The target is a DUF2591 domain-containing protein from an unclassified Caudoviricetes phage.

Target sequence: MSEMVEAPVSELEGPALDWAVANVELITVGIAEPQYENGYRVYQTFCRVDYKYSPSTDWSLCGPLIEKHIDGFGSLAGRTEWEAYCWGSEVTRATLYFEQGPNPLIAACRAIVAAKLGDTVMVPKELC

Starting 63-residue minibinder: NYSREERIRMEAIKAEIRELQRQMGPYNPFANIDPEKLSEEQLKSLLIPVRGRYERVMEALNQ

The predicted pose of the binder on its target:
Amino acid sequence: MSEMVEAPVSELEGPALDWAVANVELITVGIAEPQYENGYRVYQTFCRVDYKYSPSTDWSLCGPLIEKHIDGFGSLAGRTEWEAYCWGSEVTRATLYFEQGPNPLIAACRAIVAAKLGDTVMVPKELC
Amino acid sequence: NYSREERIRMEAIKAEIRELQRQMGPYNPFANIDPEKLSEEQLKSLLIPVRGRYERVMEALNQ
């Protein structure tokens, strides 16, 4: 049983961000207990097998999301921050949402979540 | 009238967006956004993120 907390999308990272992306994609995910060696927190189940769901750290998961959702993407010369842009949906504002991150995956995931769910989201406290 | 005045205003917005994109050159992250395909609402809202990116690009280049 998960207690939910409201979090600013611009501050999401790790499993909390991965969980929020799953909600955008309407993917049913579970939350795993921490493990010493192969710990993952957010997972999908296919044919009774659990697979890590980590678009914020896994290019094979994030690449299709970028292709599907991202409307603008880039970094700045002499800086390490990445910027990502995504058009809002019917349930958010009709504007181009902007997010930053320390790498392309985090920036993209934040922009997608903000554009589709808004500037704040409810996430399980145990993932923060 | 309304229609003509709106078209003039929308063309001015498109012209500004295109010029800012041109000035940003390789730092323009909006390559997939065609202003000619956007609704009036999208065009008006696009100015804020485009101007913001432009300012950050110019600031970075002046370092």

The site spans several strands, which display the target's aromatic F73, Y85, W87 and F98, aliphatic L96 and acidic E83, and the adjoining loops containing L76, A77, R79 and A94. The binder meets it with a loop and its second helix. Mutated positions always belong to the binder, and the partners they contact belong to the target. All structures are models, and every statement about binding is a prediction from the computed interface rather than a measurement.

## Step 1: R53→Y

Binder R53, in helix 2, forms a salt bridge with target E83, hydrogen-bonds to the S75 backbone and rests against L76. Its replacement by tyrosine is disfavored by the calculation. No reliable binding pose emerges, plausibly because a neutral ring cannot reproduce arginine's charge pairing. The starting design remains the current lead.

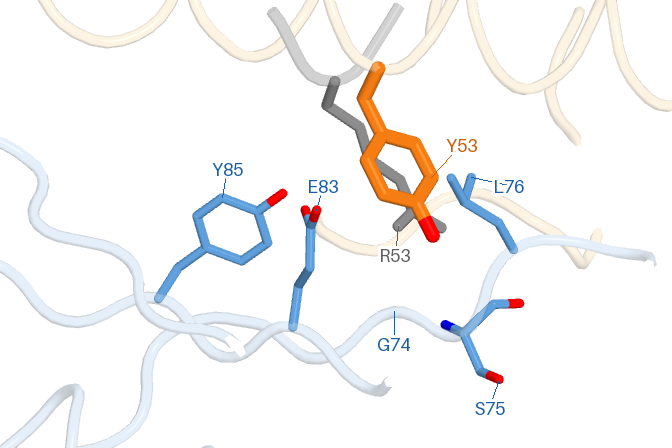
R53→Y near target S75, L76 and E83, with the old side chain gray, the new one orange and target residues blue. In every panel, a dashed line is a polar contact in that particular model; the discussion ignores those that don't recur across predictions.

## Step 2: E41→Q

Binder E41, in helix 2, lies against target A94. With glutamine here the modelled interface improves, and the variant becomes the current lead. Q41 still touches A94, and binder R56 gains contact with L76, while some packing on W87, T95 and L96 is lost. These changes do not clearly explain the gain.

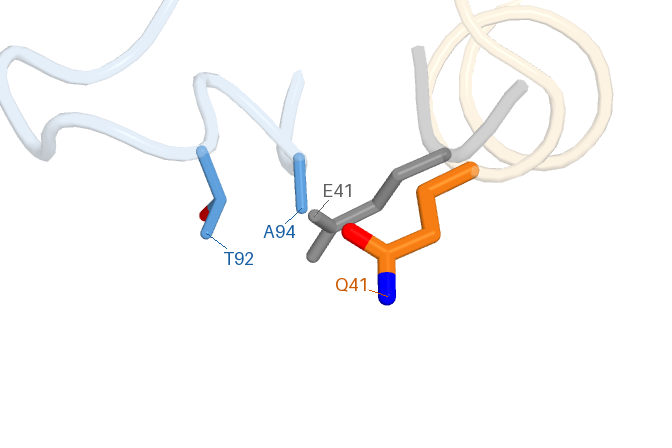
E41→Q beside target T92 and A94.

## Step 3: Q42→Y

Binder Q42, in helix 2, leans on target W87. Tyrosine is expected to reduce affinity sharply and is discarded. The variant cannot be placed with confidence; a bulky, rigid ring may fit poorly beside the tryptophan.

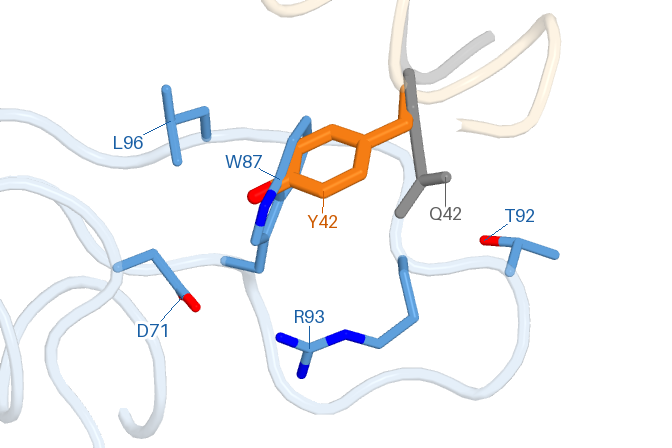
Q42→Y near target W87, R93 and L96, with the variant laid onto the earlier pose.

## Step 4: S45→P and R56→K

In helix 2, binder S45 hydrogen-bonds to the backbone of target A94 and L96. R56 pairs with E83, hydrogen-bonds to Y85 and touches L76 and F98. The calculation strongly disfavors the double mutation, which is dropped. No dependable pose is found. Proline removes a hydroxyl and can distort a helix, while lysine keeps the charge but offers fewer hydrogen-bonding options, so either could be responsible.

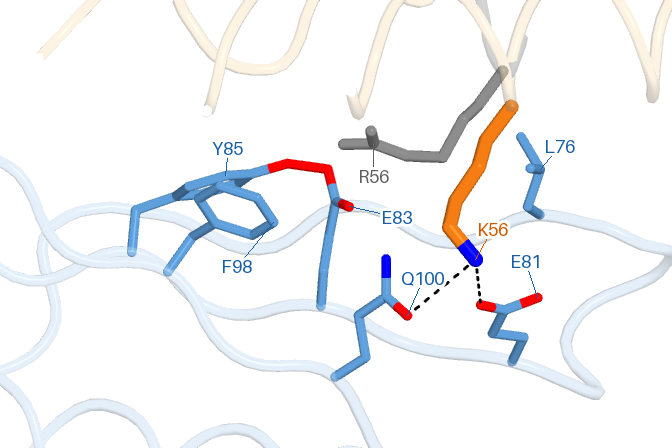
R56→K near target L76, E83, Y85 and F98.

## Step 5: L46→S and L61→M

Both positions lie in helix 2, where L46 grazes target W87 and L96, and L61 contacts A77. The modelled interface deteriorates, and the current lead stands. S46 only brushes W87, M61 has no persistent partner, and binder Y27 loses A77. Thinner nonpolar packing may be the cost, although a few contacts appear elsewhere.

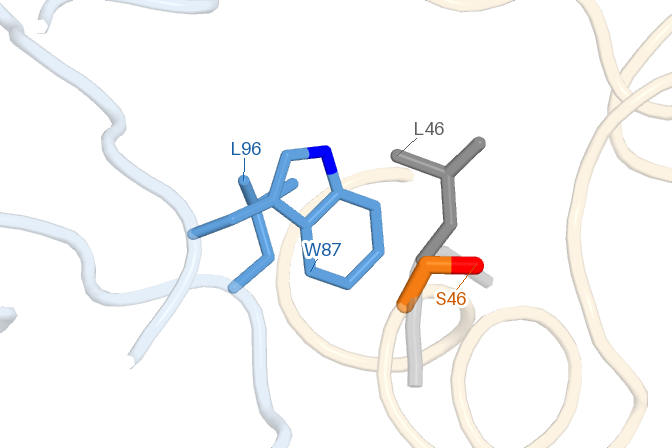
L46→S beside target W87 and L96.

## Step 6: Y27→F and Q42→R

Y27, in the binder's loop, rests on target A77, and Q42 on W87. Predicted affinity is essentially unchanged, so the pair is not adopted. F27 makes no lasting contact, whereas R42 keeps W87. Unless the two effects cancel, position 42 seems to accept a flexible polar chain more readily than the tyrosine of step 3.

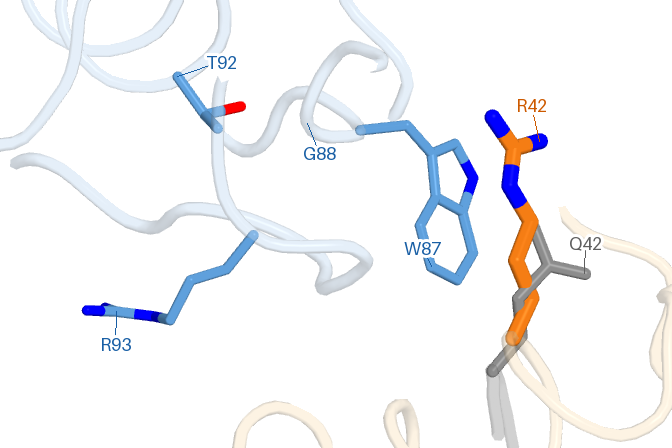
Q42→R near target W87, T92 and R93.

## Step 7: Q41→E and P49→Q

Q41, which touches target A94, reverts to glutamate, and P49, which sits in helix 2 against Y85 and L96, becomes glutamine. The combination is strongly favored by the calculation and becomes the current lead. E41 has no stable contact, and binder S45 loses its bond to A94. Q49 retains proline's packing partners and adds a hydrogen bond to the L96 backbone.

This design differs from the start only by P49→Q, so that mutation accounts for its advantage over the start. Glutamine probably helps by satisfying an exposed backbone group, and removing proline may also regularize the helix.

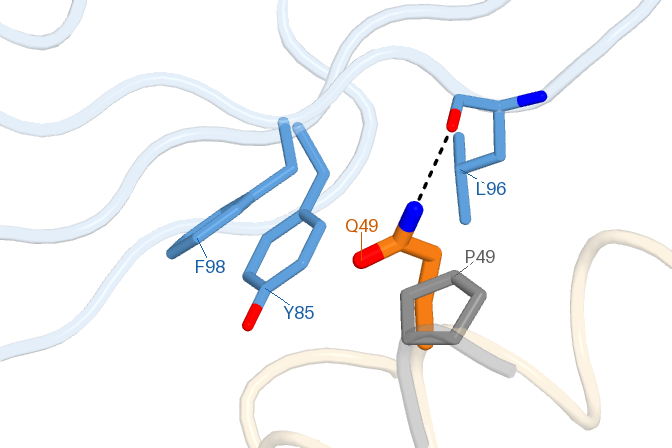
P49→Q near target Y85, L96 and F98.

## Step 8: R53→M

In the current lead, R53 still bonds to target E83 and the S75 backbone. Methionine is expected to reduce affinity greatly and is not retained. The model settles on no trustworthy pose. Together with step 1, this suggests that a long side chain is insufficient without the charged, hydrogen-donating tip.

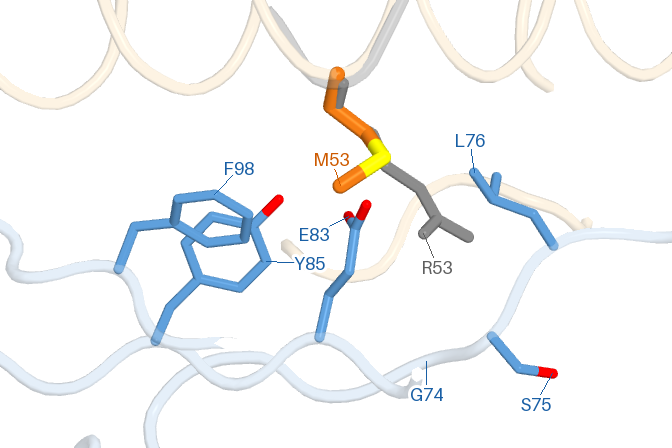
R53→M near target S75, E83 and Y85, with the variant laid onto the earlier pose.

## Step 9: R53→I and A60→V

R53, the partner of target E83 and S75, is mutated along with A60, a helix 2 residue that skims L76, A77 and R79. The modelled interface deteriorates markedly, leaving the current lead in place. I53 contacts Y85, and V60 lies against L76 and R79. This packing apparently cannot replace arginine's polar bonds, though valine's own effect is unresolved.

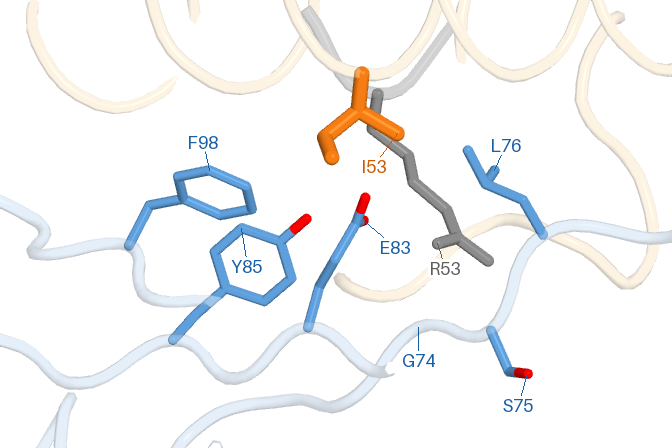
R53→I near target S75, E83 and Y85.

## Step 10: Y27→E and L38→M

In the binder's loop, Y27 touches target A77 and L38 touches W87. These mutations are heavily disfavored by the calculation and set aside. The pose becomes uncertain. A charge beside nonpolar A77 or a more flexible chain against W87 could be at fault; the pair does not distinguish them.

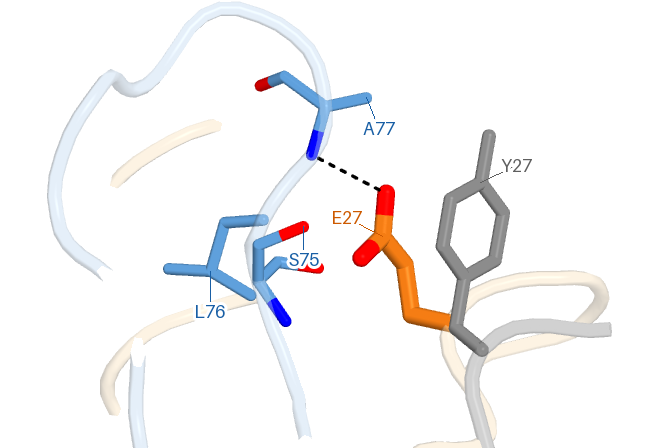
Y27→E near target S75, L76 and A77.

## Step 11: Q49→L and R53→I

Q49 contacts target Y85 and L96 and hydrogen-bonds to the L96 backbone, while R53 engages S75 and E83. Predicted affinity falls steeply, and neither mutation is kept. No convincing pose remains, likely because aliphatic side chains can make none of these polar bonds. Isoleucine 53 also appears in step 9, so leucine's contribution cannot be judged.

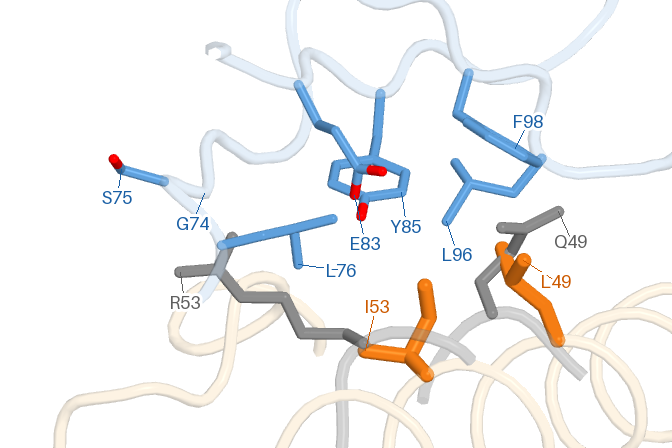
Q49→L and R53→I near target S75, E83, Y85 and L96.

## Step 12: L46→V and A60→I

Both original residues make only glancing contacts, L46 with target W87 and L96, and A60 with L76, A77 and R79. Here the modelled interface deteriorates substantially, and the current lead is unchanged. V46 settles against W87 and I60 against L76, but the binder's loop trades partners, with P29 losing F73 and Y85. Beta-branched residues suit helices poorly and may disturb the fit, though neither mutation is tested alone.

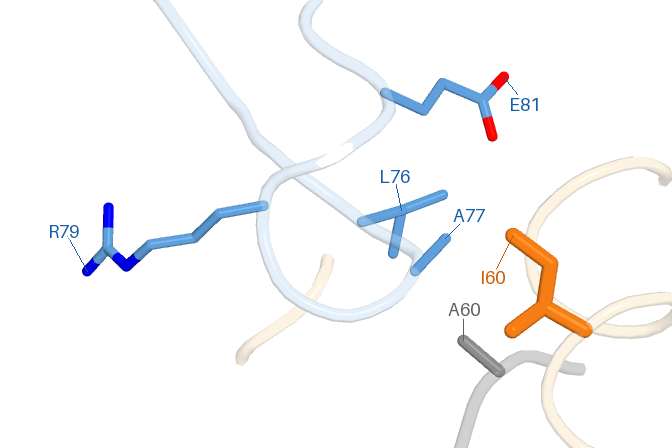
A60→I near target L76, A77 and R79.

## Step 13: R56→F

R56 forms a salt bridge with target E83, hydrogen-bonds to Y85 and lies against F98. The calculation strongly disfavors phenylalanine, which is not carried forward. No credible pose is obtained. Despite the aromatic neighbors, this position appears to depend on arginine's polar interactions, consistent with step 4.

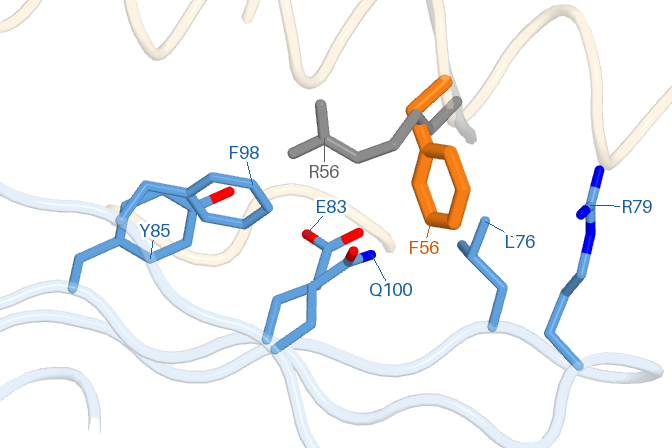
R56→F near target E83, Y85 and F98.

## Step 14: E6→Q and P29→A

Binder E6, in helix 1, has no sustained target contact, while loop residue P29 rests on target F73 and Y85. The pair is expected to enhance affinity and becomes the current lead. Q6 likewise lacks a partner. A29 keeps both contacts and adds a backbone-to-backbone hydrogen bond with F73. Binder Q42 also gains a bond to the R93 backbone, and R53 now touches G74 and Y85. Alanine has the backbone NH that proline lacks, which offers a plausible explanation, but the two mutations are not separated.

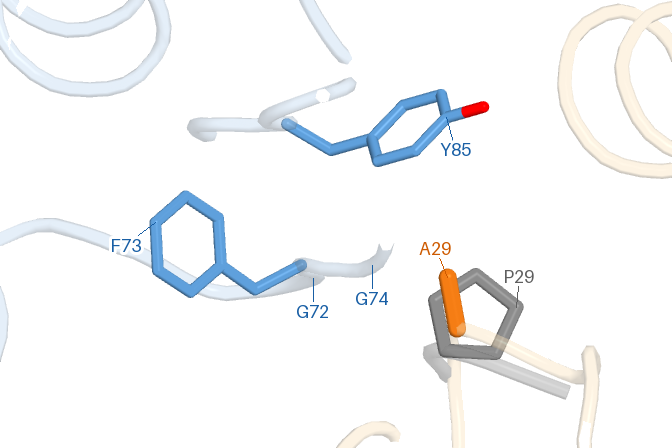
P29→A near target G72, F73, G74 and Y85.

## Step 15: F30→N and S45→I

Loop residue F30 lies against target Y85, and S45 touches T95 while hydrogen-bonding to the L96 backbone. The modelled interface deteriorates severely, and the variant is dropped. The binder adopts a different pose, with N30 bonding to the backbone of target V29, and I45 contacting target E6 and T120–M122. Losing an aromatic contact and a hydroxyl together may undermine the original placement.

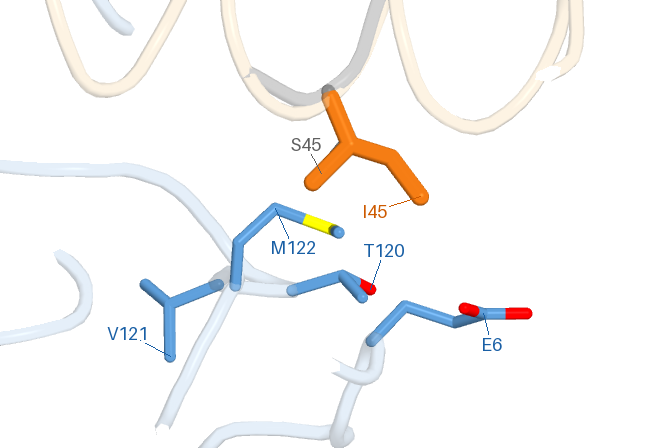
S45→I near target E6, T120, V121 and M122, with the old binder laid onto the new pose.

## Step 16: V57→E

V57, in helix 2, makes marginal contact with target L76. Glutamate is expected to reduce affinity considerably and is not adopted. E57 forms a salt bridge with R79, but the pose shifts: binder Y27 leaves A77 for the S75 backbone, and A29 exchanges F73 for E83. The new ion pair seems to come at the expense of a better loop arrangement.

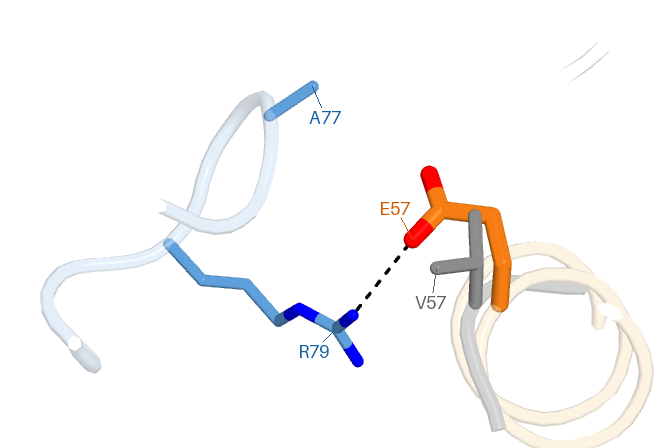
V57→E near target A77 and R79, with the old binder laid onto the new pose.

## Final design and target preferences

The best design is that of step 14, which carries E6→Q, P29→A and P49→Q. Its interface is modelled with confidence and is strongly favored over the start.

Final sequence: NYSREQRIRMEAIKAEIRELQRQMGPYNAFANIDPEKLSEEQLKSLLIQVRGRYERVMEALNQ

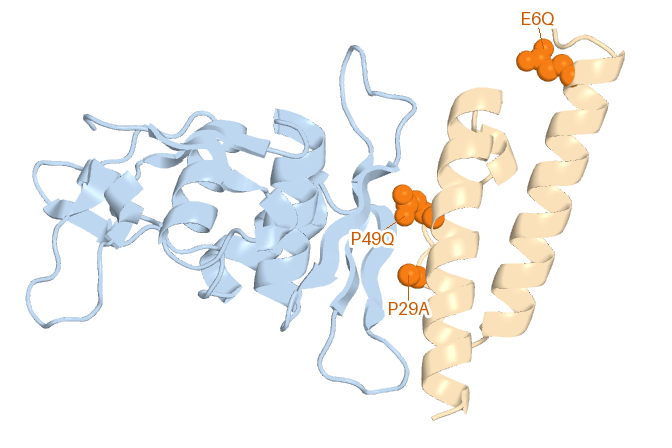
The final complex, with the target pale blue, the binder pale orange and side chains that differ from the start as orange spheres.

The predictions favor arginines at binder positions 53 and 56, both paired with target E83 and hydrogen-bonded to the S75 backbone and Y85, respectively. They also favor groups that satisfy the target's backbone: glutamine 49 and serine 45 at L96, a flexible polar residue such as glutamine 42 at R93, and the main chain of alanine 29 at F73. Around these bonds, the preferred design keeps binder F30 on Y85, L38 on W87 and Y27 near A77, although these positions are only tested in pairs.

The calculations argue against aromatic or aliphatic replacements for the arginines, tyrosine at 42, proline at 49, and glutamate at 57 even when it reaches R79. Paired mutations also suggest, less firmly, retaining leucine at 46 and a small residue at 60.